Redesigning a minibinder against a four helix bundle protein

The target was a four helix bundle protein: MAARHNFRKLTIWKEGIELAKETYSTTKIFPTSETYSLTSQMQMCAVSIPSNIAEGTAKRTGKHFLQYLDNSLGSAFEWETQLIIAFEIGYVSKETFKHLERKVQSIQGMITRFIENIEKNIS

The starting design was an 87-residue minibinder: DNNGKRPLADIIKEAFEALKNGDSERTIELVREMVRDYKNDPDKADIAEDIAIFMLQLVFHPDDFDAEDLEELKESVDEAIEEIKAQ

A model of the two together, with the target as the first chain:
């Protein structure tokens, strides 16, 4: 029997929400030619990070929760790639890039530690 | 389950008591014992894994969980013990 808990208490979910909010602010200034391309992709990817965490808490088995955390981690790496592209093509300043890179890497680290702390003790 | 290993129900009870007492090292030891000893048991492996994952969340992320989560764990522990007895 796996745990169910209020996802809104989870630090990783809260940080995912904050990253999504900053993504919308940051992409607001992207060229309109990106509205249905990089802008949409980054926004959807950022939303998927906390969304996967929340969906995982609806699962009745811990194994399925870990699968959803892994999906969220994948989205965080995908989002970082999109941020790097945005920086390399000049859409974000170096200051904004460093700030957002630290935030997404912090999220990646927290999710990774969450998964590792569990997985290394059940193998 | 008598192959030189302790009954799963006993390990789960001890792990829950260690968790309630804040003895994280002991909780982790017992969680590892229940998973290691029962991972290949077709009737008990899933029980051991689910309880272990629940306990590990509370051990490693105590600021993300509260008294309601501990009560939910207690209910899960009680259910697990009853399921084991029915086998």
């Amino acid at each position: 029997m796996a745990a169910r808990h209020n996802f809104r208490k989870l630090t990783i979910w809260k940080e995912g929400i904050e990253l999504a909010k900053e993504t919308y602010s940051t992409t607001k200034i992207f060229p309109t030619s990106e509205t249905y391309s990089l802008t949409s992709q980054m926004q959807m990817c950022a939303v998927s990070i906390p969304s996967n965490i929340a969906e995982g808490t609806a699962k009745r088995t811990g194994k399925h929760f870990l699968q959803y955390l892994d999906n969220s981690l994948g989205s965080a790496f995908e989002w970082e790639t999109q941020l790097i592209i945005a920086f390399e093509i000049g859409y974000v300043s170096k200051e904004t890039f460093k700030h957002l890179e630290r935030k997404v890497q912090s999220i990646q680290g927290m999710i990774t530690r969450f998964i590792e702390n569990i997985e290394k003790n059940i193998s | 389950d008598n192959n030189g290993k302790r009954p799963l129900a006993d390990i789960i009870k001890e792990a829950f008591e260690a968790l309630k007492n804040g003895d994280s090292e002991r909780t982790i030891e017992l969680v590892r014992e229940m998973v290691r000893d029962y991972k290949n048991d077709p009737d008990k492996a899933d029980i051991a894994e689910d309880i272990a994952i629940f306990m590990l969340q509370l051990v490693f992320h105590p600021d993300d969980f509260d008294a309601e989560d501990l009560e939910e764990l207690k209910e899960s522990v009680d259910e697990a013990i009853e399921e084991i007895k029915a086998q």

All structures and outcomes here were computed, and none was checked by experiment.

The binder laid its third helix against target G62, F65 and the helical stretch from F114 to I122, which its second helix also reached. The following loop met target L10 and T11, while binder D66 and D69 formed salt bridges with target K9. Each mutant was made from, and compared with, the best design so far, called the incumbent.

1. I28→K put a charge in helix 2, where isoleucine had grazed target N121. The mutant was a poorer predicted binder. Lysine made the same marginal contact, so the interface offered no clear explanation.

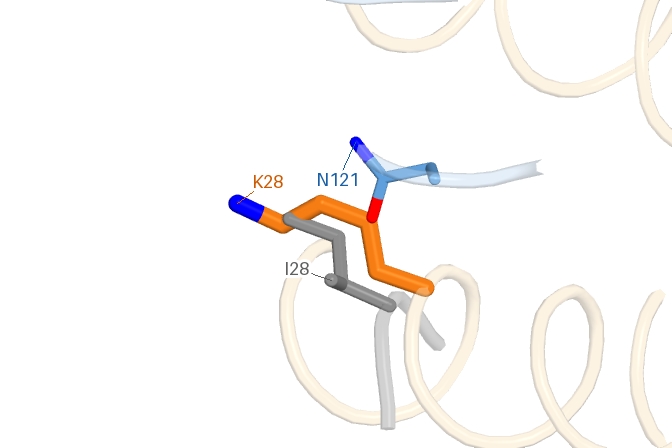
I28→K beside target N121, with the old side chain gray, the new one orange and target residues blue. In every panel, a dashed line is a polar contact in that particular model; a bond that most other predictions lack is treated as absent in the text.

2. Q57→M changed a helix 3 glutamine lying against target F65 and F114. By the model, binding became far more likely, and this mutant became the incumbent. Methionine kept both aromatic neighbors and added target M1. Its flexible, nonpolar side chain probably suited these rings better than an amide, which is costly to strip of water.

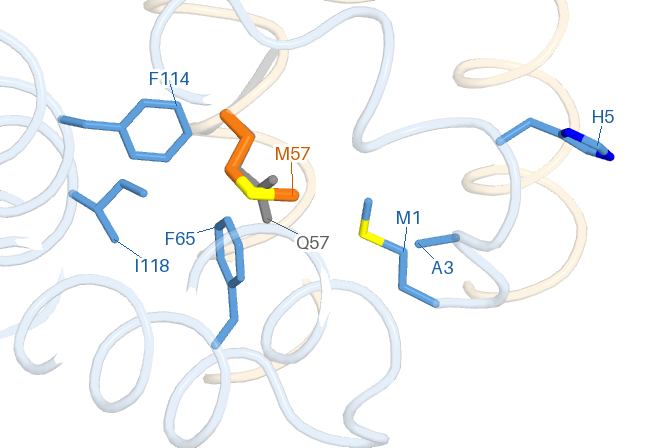
Q57→M among target M1, F65, F114 and I118.

3. R32→D and I53→M replaced a helix 2 arginine hydrogen-bonded to target N121 and a helix 3 isoleucine touching target G62, I118 and I122. The result was a far poorer predicted binder that could not be placed reliably. Losing either arginine's reach or isoleucine's branched shape may have been responsible.

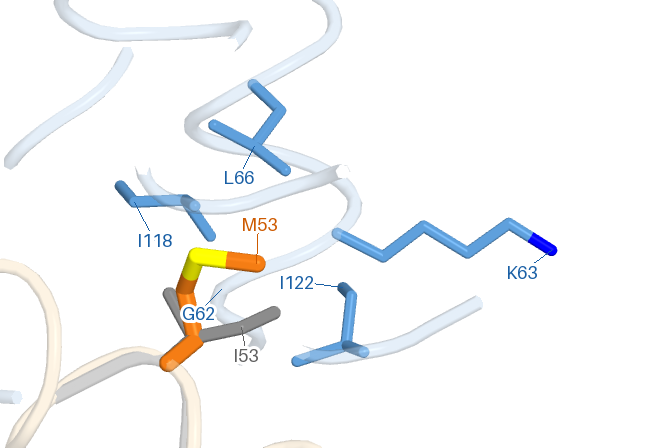
I53→M overlaid on the earlier pose, near target G62, I118 and I122.

4. L56→Y altered a helix 3 leucine resting against target I118 and N121. This mutant was much less likely to bind, by the model, and its position was uncertain. An aromatic ring may have been too bulky here.

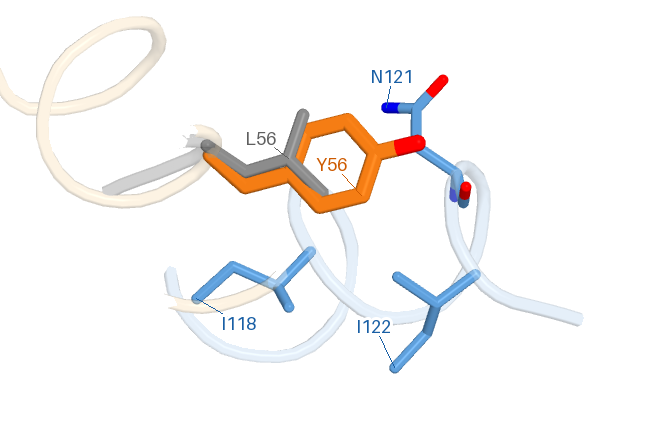
L56→Y overlaid on the earlier pose, near target I118, N121 and I122.

5. I28→L swapped the isoleucine at the fringe of target N121 for its isomer. Predicted binding fell sharply. Leucine still just brushed N121, leaving the drop unexplained.

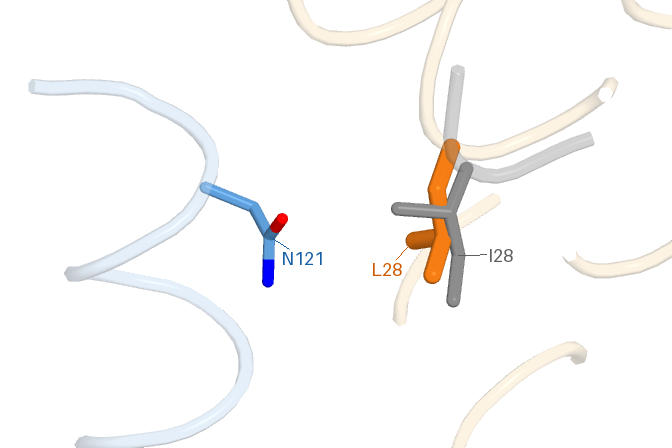
I28→L beside target N121.

6. D50→F and A52→Y added rings to helix 3, where aspartate had hydrogen-bonded to the target G62 backbone and alanine had skimmed target I122. Together they made a far poorer predicted binder. Phenylalanine met target R4 and R60, and tyrosine met I122, but this packing apparently could not replace the hydrogen bond.

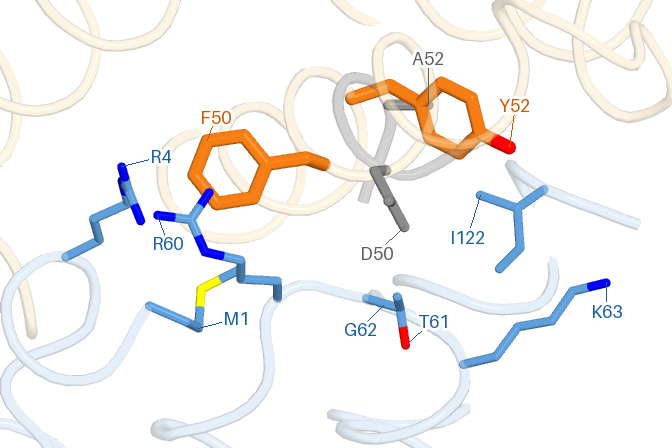
D50→F and A52→Y with target R4, R60, G62 and I122.

7. R32→M and F60→M removed the arginine bonded to target N121 and a helix 3 ring lying against target N117. The model judged the mutant far less likely to bind and found no dependable placement. Methionine offered neither arginine's hydrogen-bond donors nor a flat ring, and either loss could have mattered.

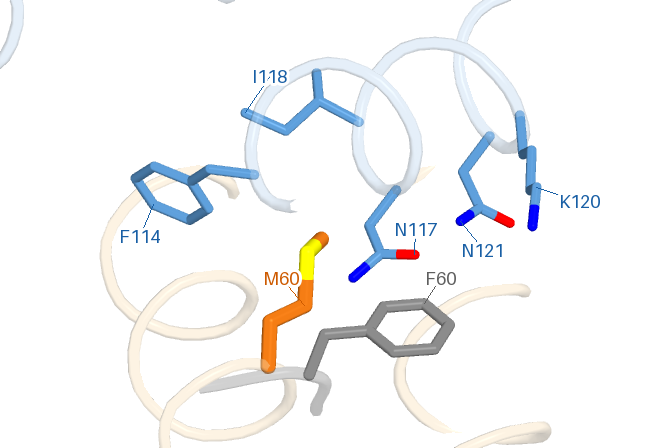
F60→M near target F114, N117 and I118.

8. E68→A and D69→P replaced two helix 4 acids salt-bridged to target K9; D69 also hydrogen-bonded to target N6. This was a much poorer predicted binder. Neither new residue held a contact, and binder D50 lost its backbone bond. Lost charge pairing was a plausible cause, as was proline distorting the helix.

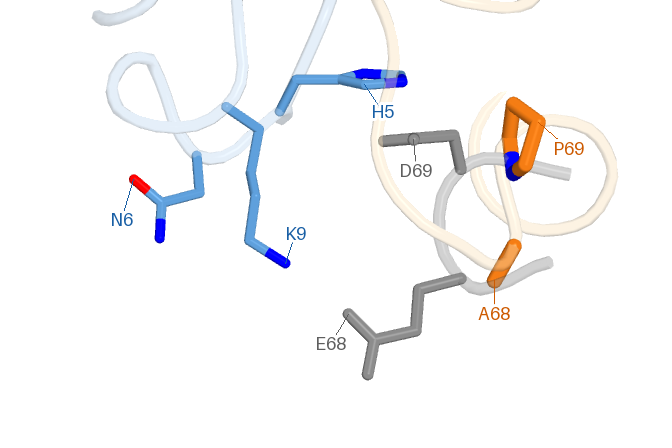
E68→A and D69→P near target H5, N6 and K9.

9. F54→R and H61→M changed a helix 3 ring touching target M1 and a loop histidine touching target F114. The mutant was more likely to bind, by the model, and both substitutions passed into the new incumbent. Arginine hydrogen-bonded to the target R60 backbone, while methionine spanned target I12 and F114. Binder I53 and F60 also gained packing, although E68 lost its salt bridge. Either the new polar anchor or the wider nonpolar contact could have helped.

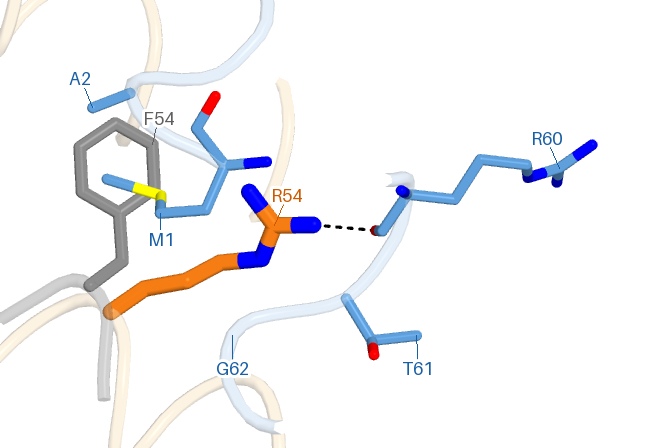
F54→R near target M1, R60, T61 and G62.

10. K20→A in helix 1 and E75→K in helix 4 changed residues with no lasting target contact. Predicted binding stayed about level, and the incumbent remained. The replacements also stayed clear of the target, which probably explained the indifference.

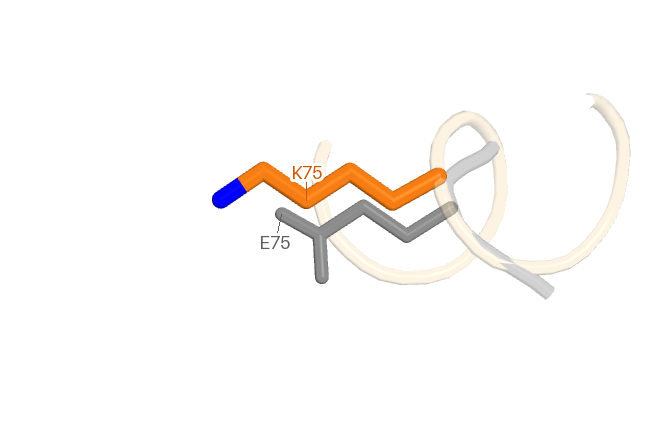
E75→K, with no target residue near enough to draw.

11. F60→R replaced the ring against target F114 and N117, and D64→E lengthened a loop acid that touched target L10 and hydrogen-bonded to T11. A far poorer predicted binder resulted. Glutamate preserved those contacts, but arginine lost F114 and sat near target K120. Lost packing and repulsion between positive charges made arginine the likelier cause, though it was not tested alone.

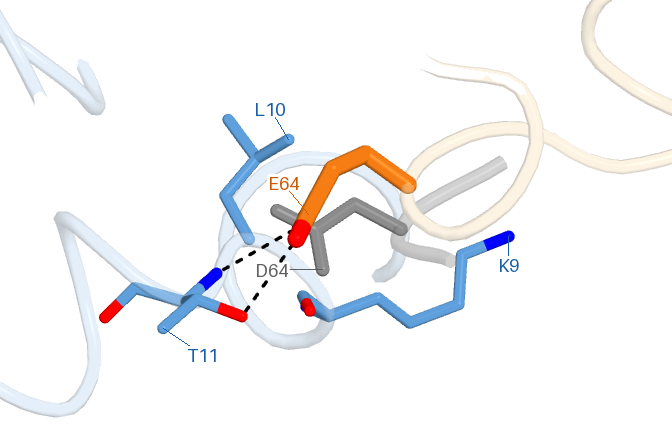
D64→E beside target K9, L10 and T11.

12. R32→F replaced the hydrogen-bond partner of target N121, and L58→D changed a helix 3 leucine without steady target contact. Binding became far less likely, by the model. Phenylalanine only grazed target N121 and S123, and aspartate found no partner. The missing bond may have hurt, or the new charge may have unsettled the binder's fold.

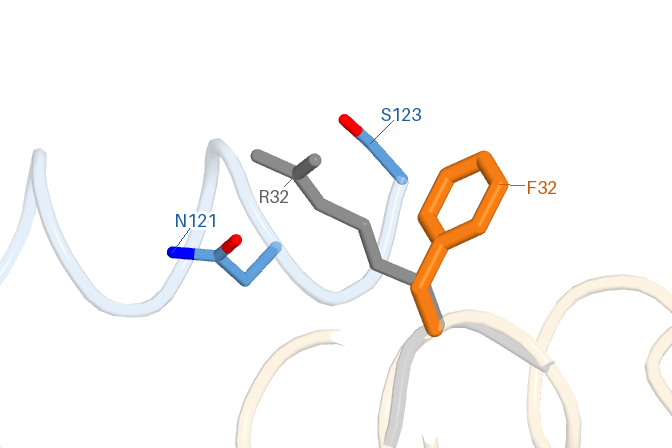
R32→F beside target N121 and S123.

13. V31→F enlarged a helix 2 valine at the edge of target N121, and R54→H replaced the arginine bonded to the target R60 backbone. The pair gave a much poorer predicted binder. Phenylalanine made no stable contact, and histidine rested against target A3, perhaps too short to reach R60. Binder L56 and M61 also lost some packing.

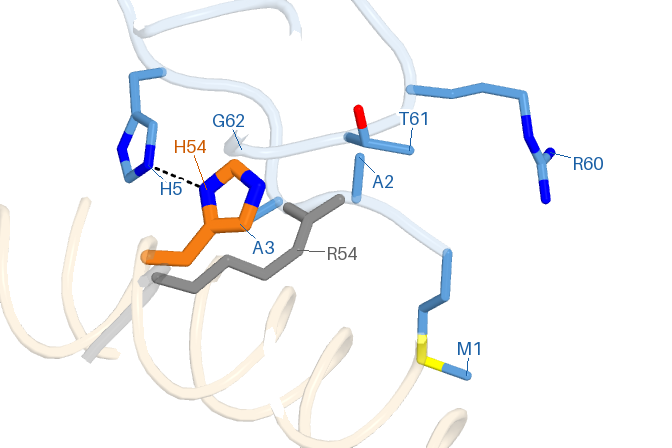
R54→H near target A3, R60 and T61.

14. L56→F changed the leucine against target I118 and N121, while D69→T removed an acid paired with target K9. By the model, this mutant was far less likely to bind. Phenylalanine kept leucine's neighbors, but binder R32 lost its bond to N121, suggesting crowding, as with tyrosine. Threonine left K9, though binder E68 took up a salt bridge there.

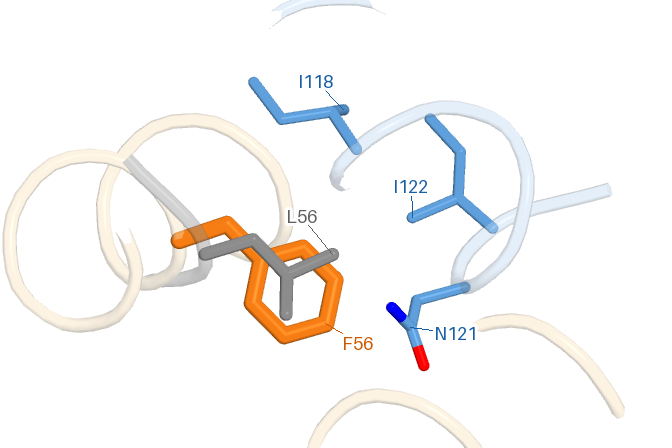
L56→F against target I118, N121 and I122.

15. S76→I replaced a helix 4 serine that made no regular target contact. The mutant was neither a better nor a poorer predicted binder to any clear degree, so the incumbent stayed. Isoleucine likewise found nothing on the target to touch.

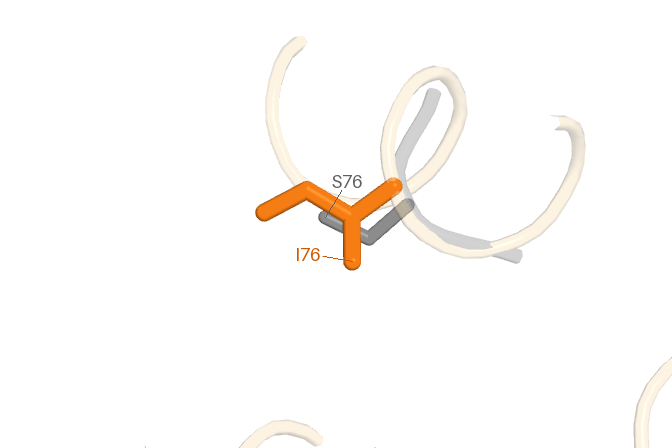
S76→I, with no target residue within drawing range.

16. I53→Q changed the isoleucine nestled among target G62, K63, L66, I118 and I122, and F65→L shrank a binder loop residue touching target L10. Predicted binding dropped steeply. Glutamine hydrogen-bonded to the G62 backbone but put an amide among largely nonpolar neighbors. Leucine lost L10, and binder D64 lost its bonds to target T11, suggesting a loosened loop.

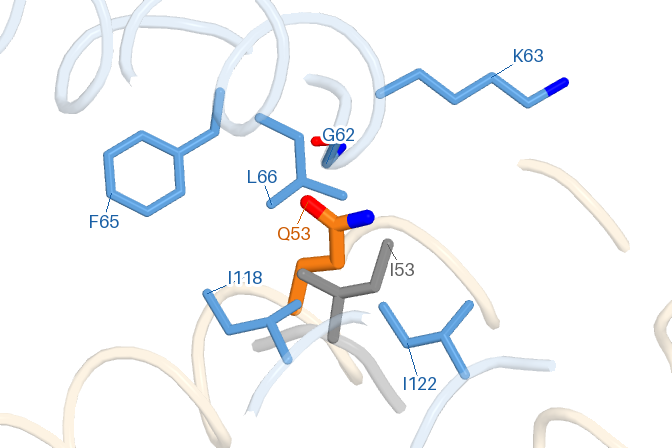
I53→Q among target G62, L66, I118 and I122.

17. D50→F replaced the aspartate touching target T61 and bonded to the G62 backbone, while F65→W enlarged the binder ring beside target L10. The mutant was a far poorer predicted binder, and it shifted on the target. Phenylalanine met target R60, tryptophan held no contact, and binder I53 lost much of its packing. Both displaced residues may have helped set the binder's position.

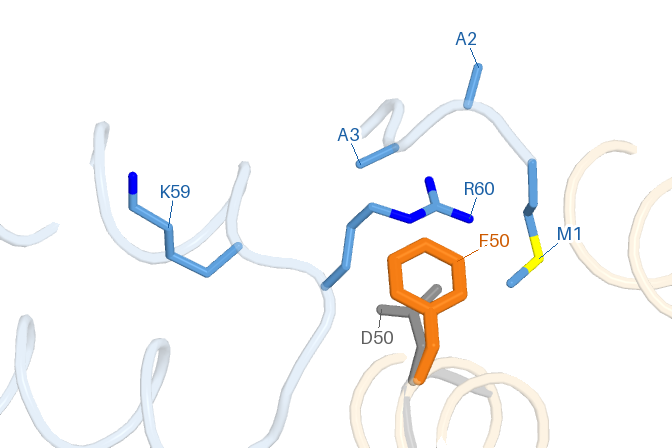
D50→F near target K59 and R60, with the old binder overlaid on the new pose.

18. M57→D replaced the methionine against target F65 and F114, and E68→D shortened a helix 4 acid that now lacked steady contact. The model rated binding far less likely and could not settle on a placement. Burying a charge against aromatic rings was the probable cause, although the second substitution could not be ruled out.

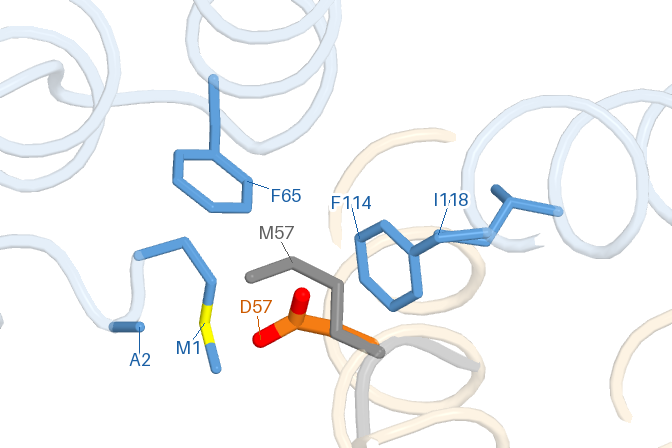
M57→D overlaid on the earlier pose, near target F65, F114 and I118.

The best design was mutant 9, carrying F54→R, Q57→M and H61→M. It was a far better predicted binder than the start, with a confidently modelled interface.

Its sequence was: DNNGKRPLADIIKEAFEALKNGDSERTIELVREMVRDYKNDPDKADIAEDIAIRMLMLVFMPDDFDAEDLEELKESVDEAIEEIKAQ

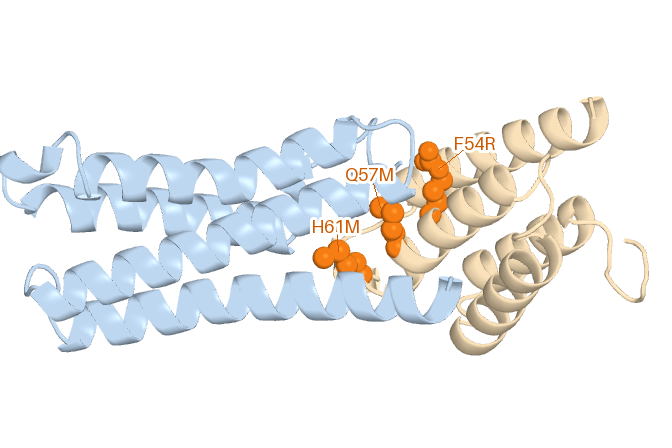
The final complex, with the target pale blue, the binder pale orange and the substituted side chains as orange spheres.

The predictions favored a nonpolar center on the binder: methionine at 57 against target F65 and F114, isoleucine at 53 and leucine at 56 against target I118, and phenylalanine at 60 with methionine at 61 beside target F114. Of the gains, only methionine 57 was isolated.

Around that center, they favored polar anchors: binder R32 to target N121, D50 and R54 to the target backbone at G62 and R60, D64 to target T11, and acids at 66 and 69 facing target K9. Binder F65 stayed best as phenylalanine against target L10. Much of this rested on paired substitutions or on contacts alone.

The predictions argued against aromatic bulk at binder 50 or 56, charge at 57 or 60, removing the polar anchors, and replacing I28, despite its slight contact. Substitutions at binder 20, 75 and 76 made little predicted difference.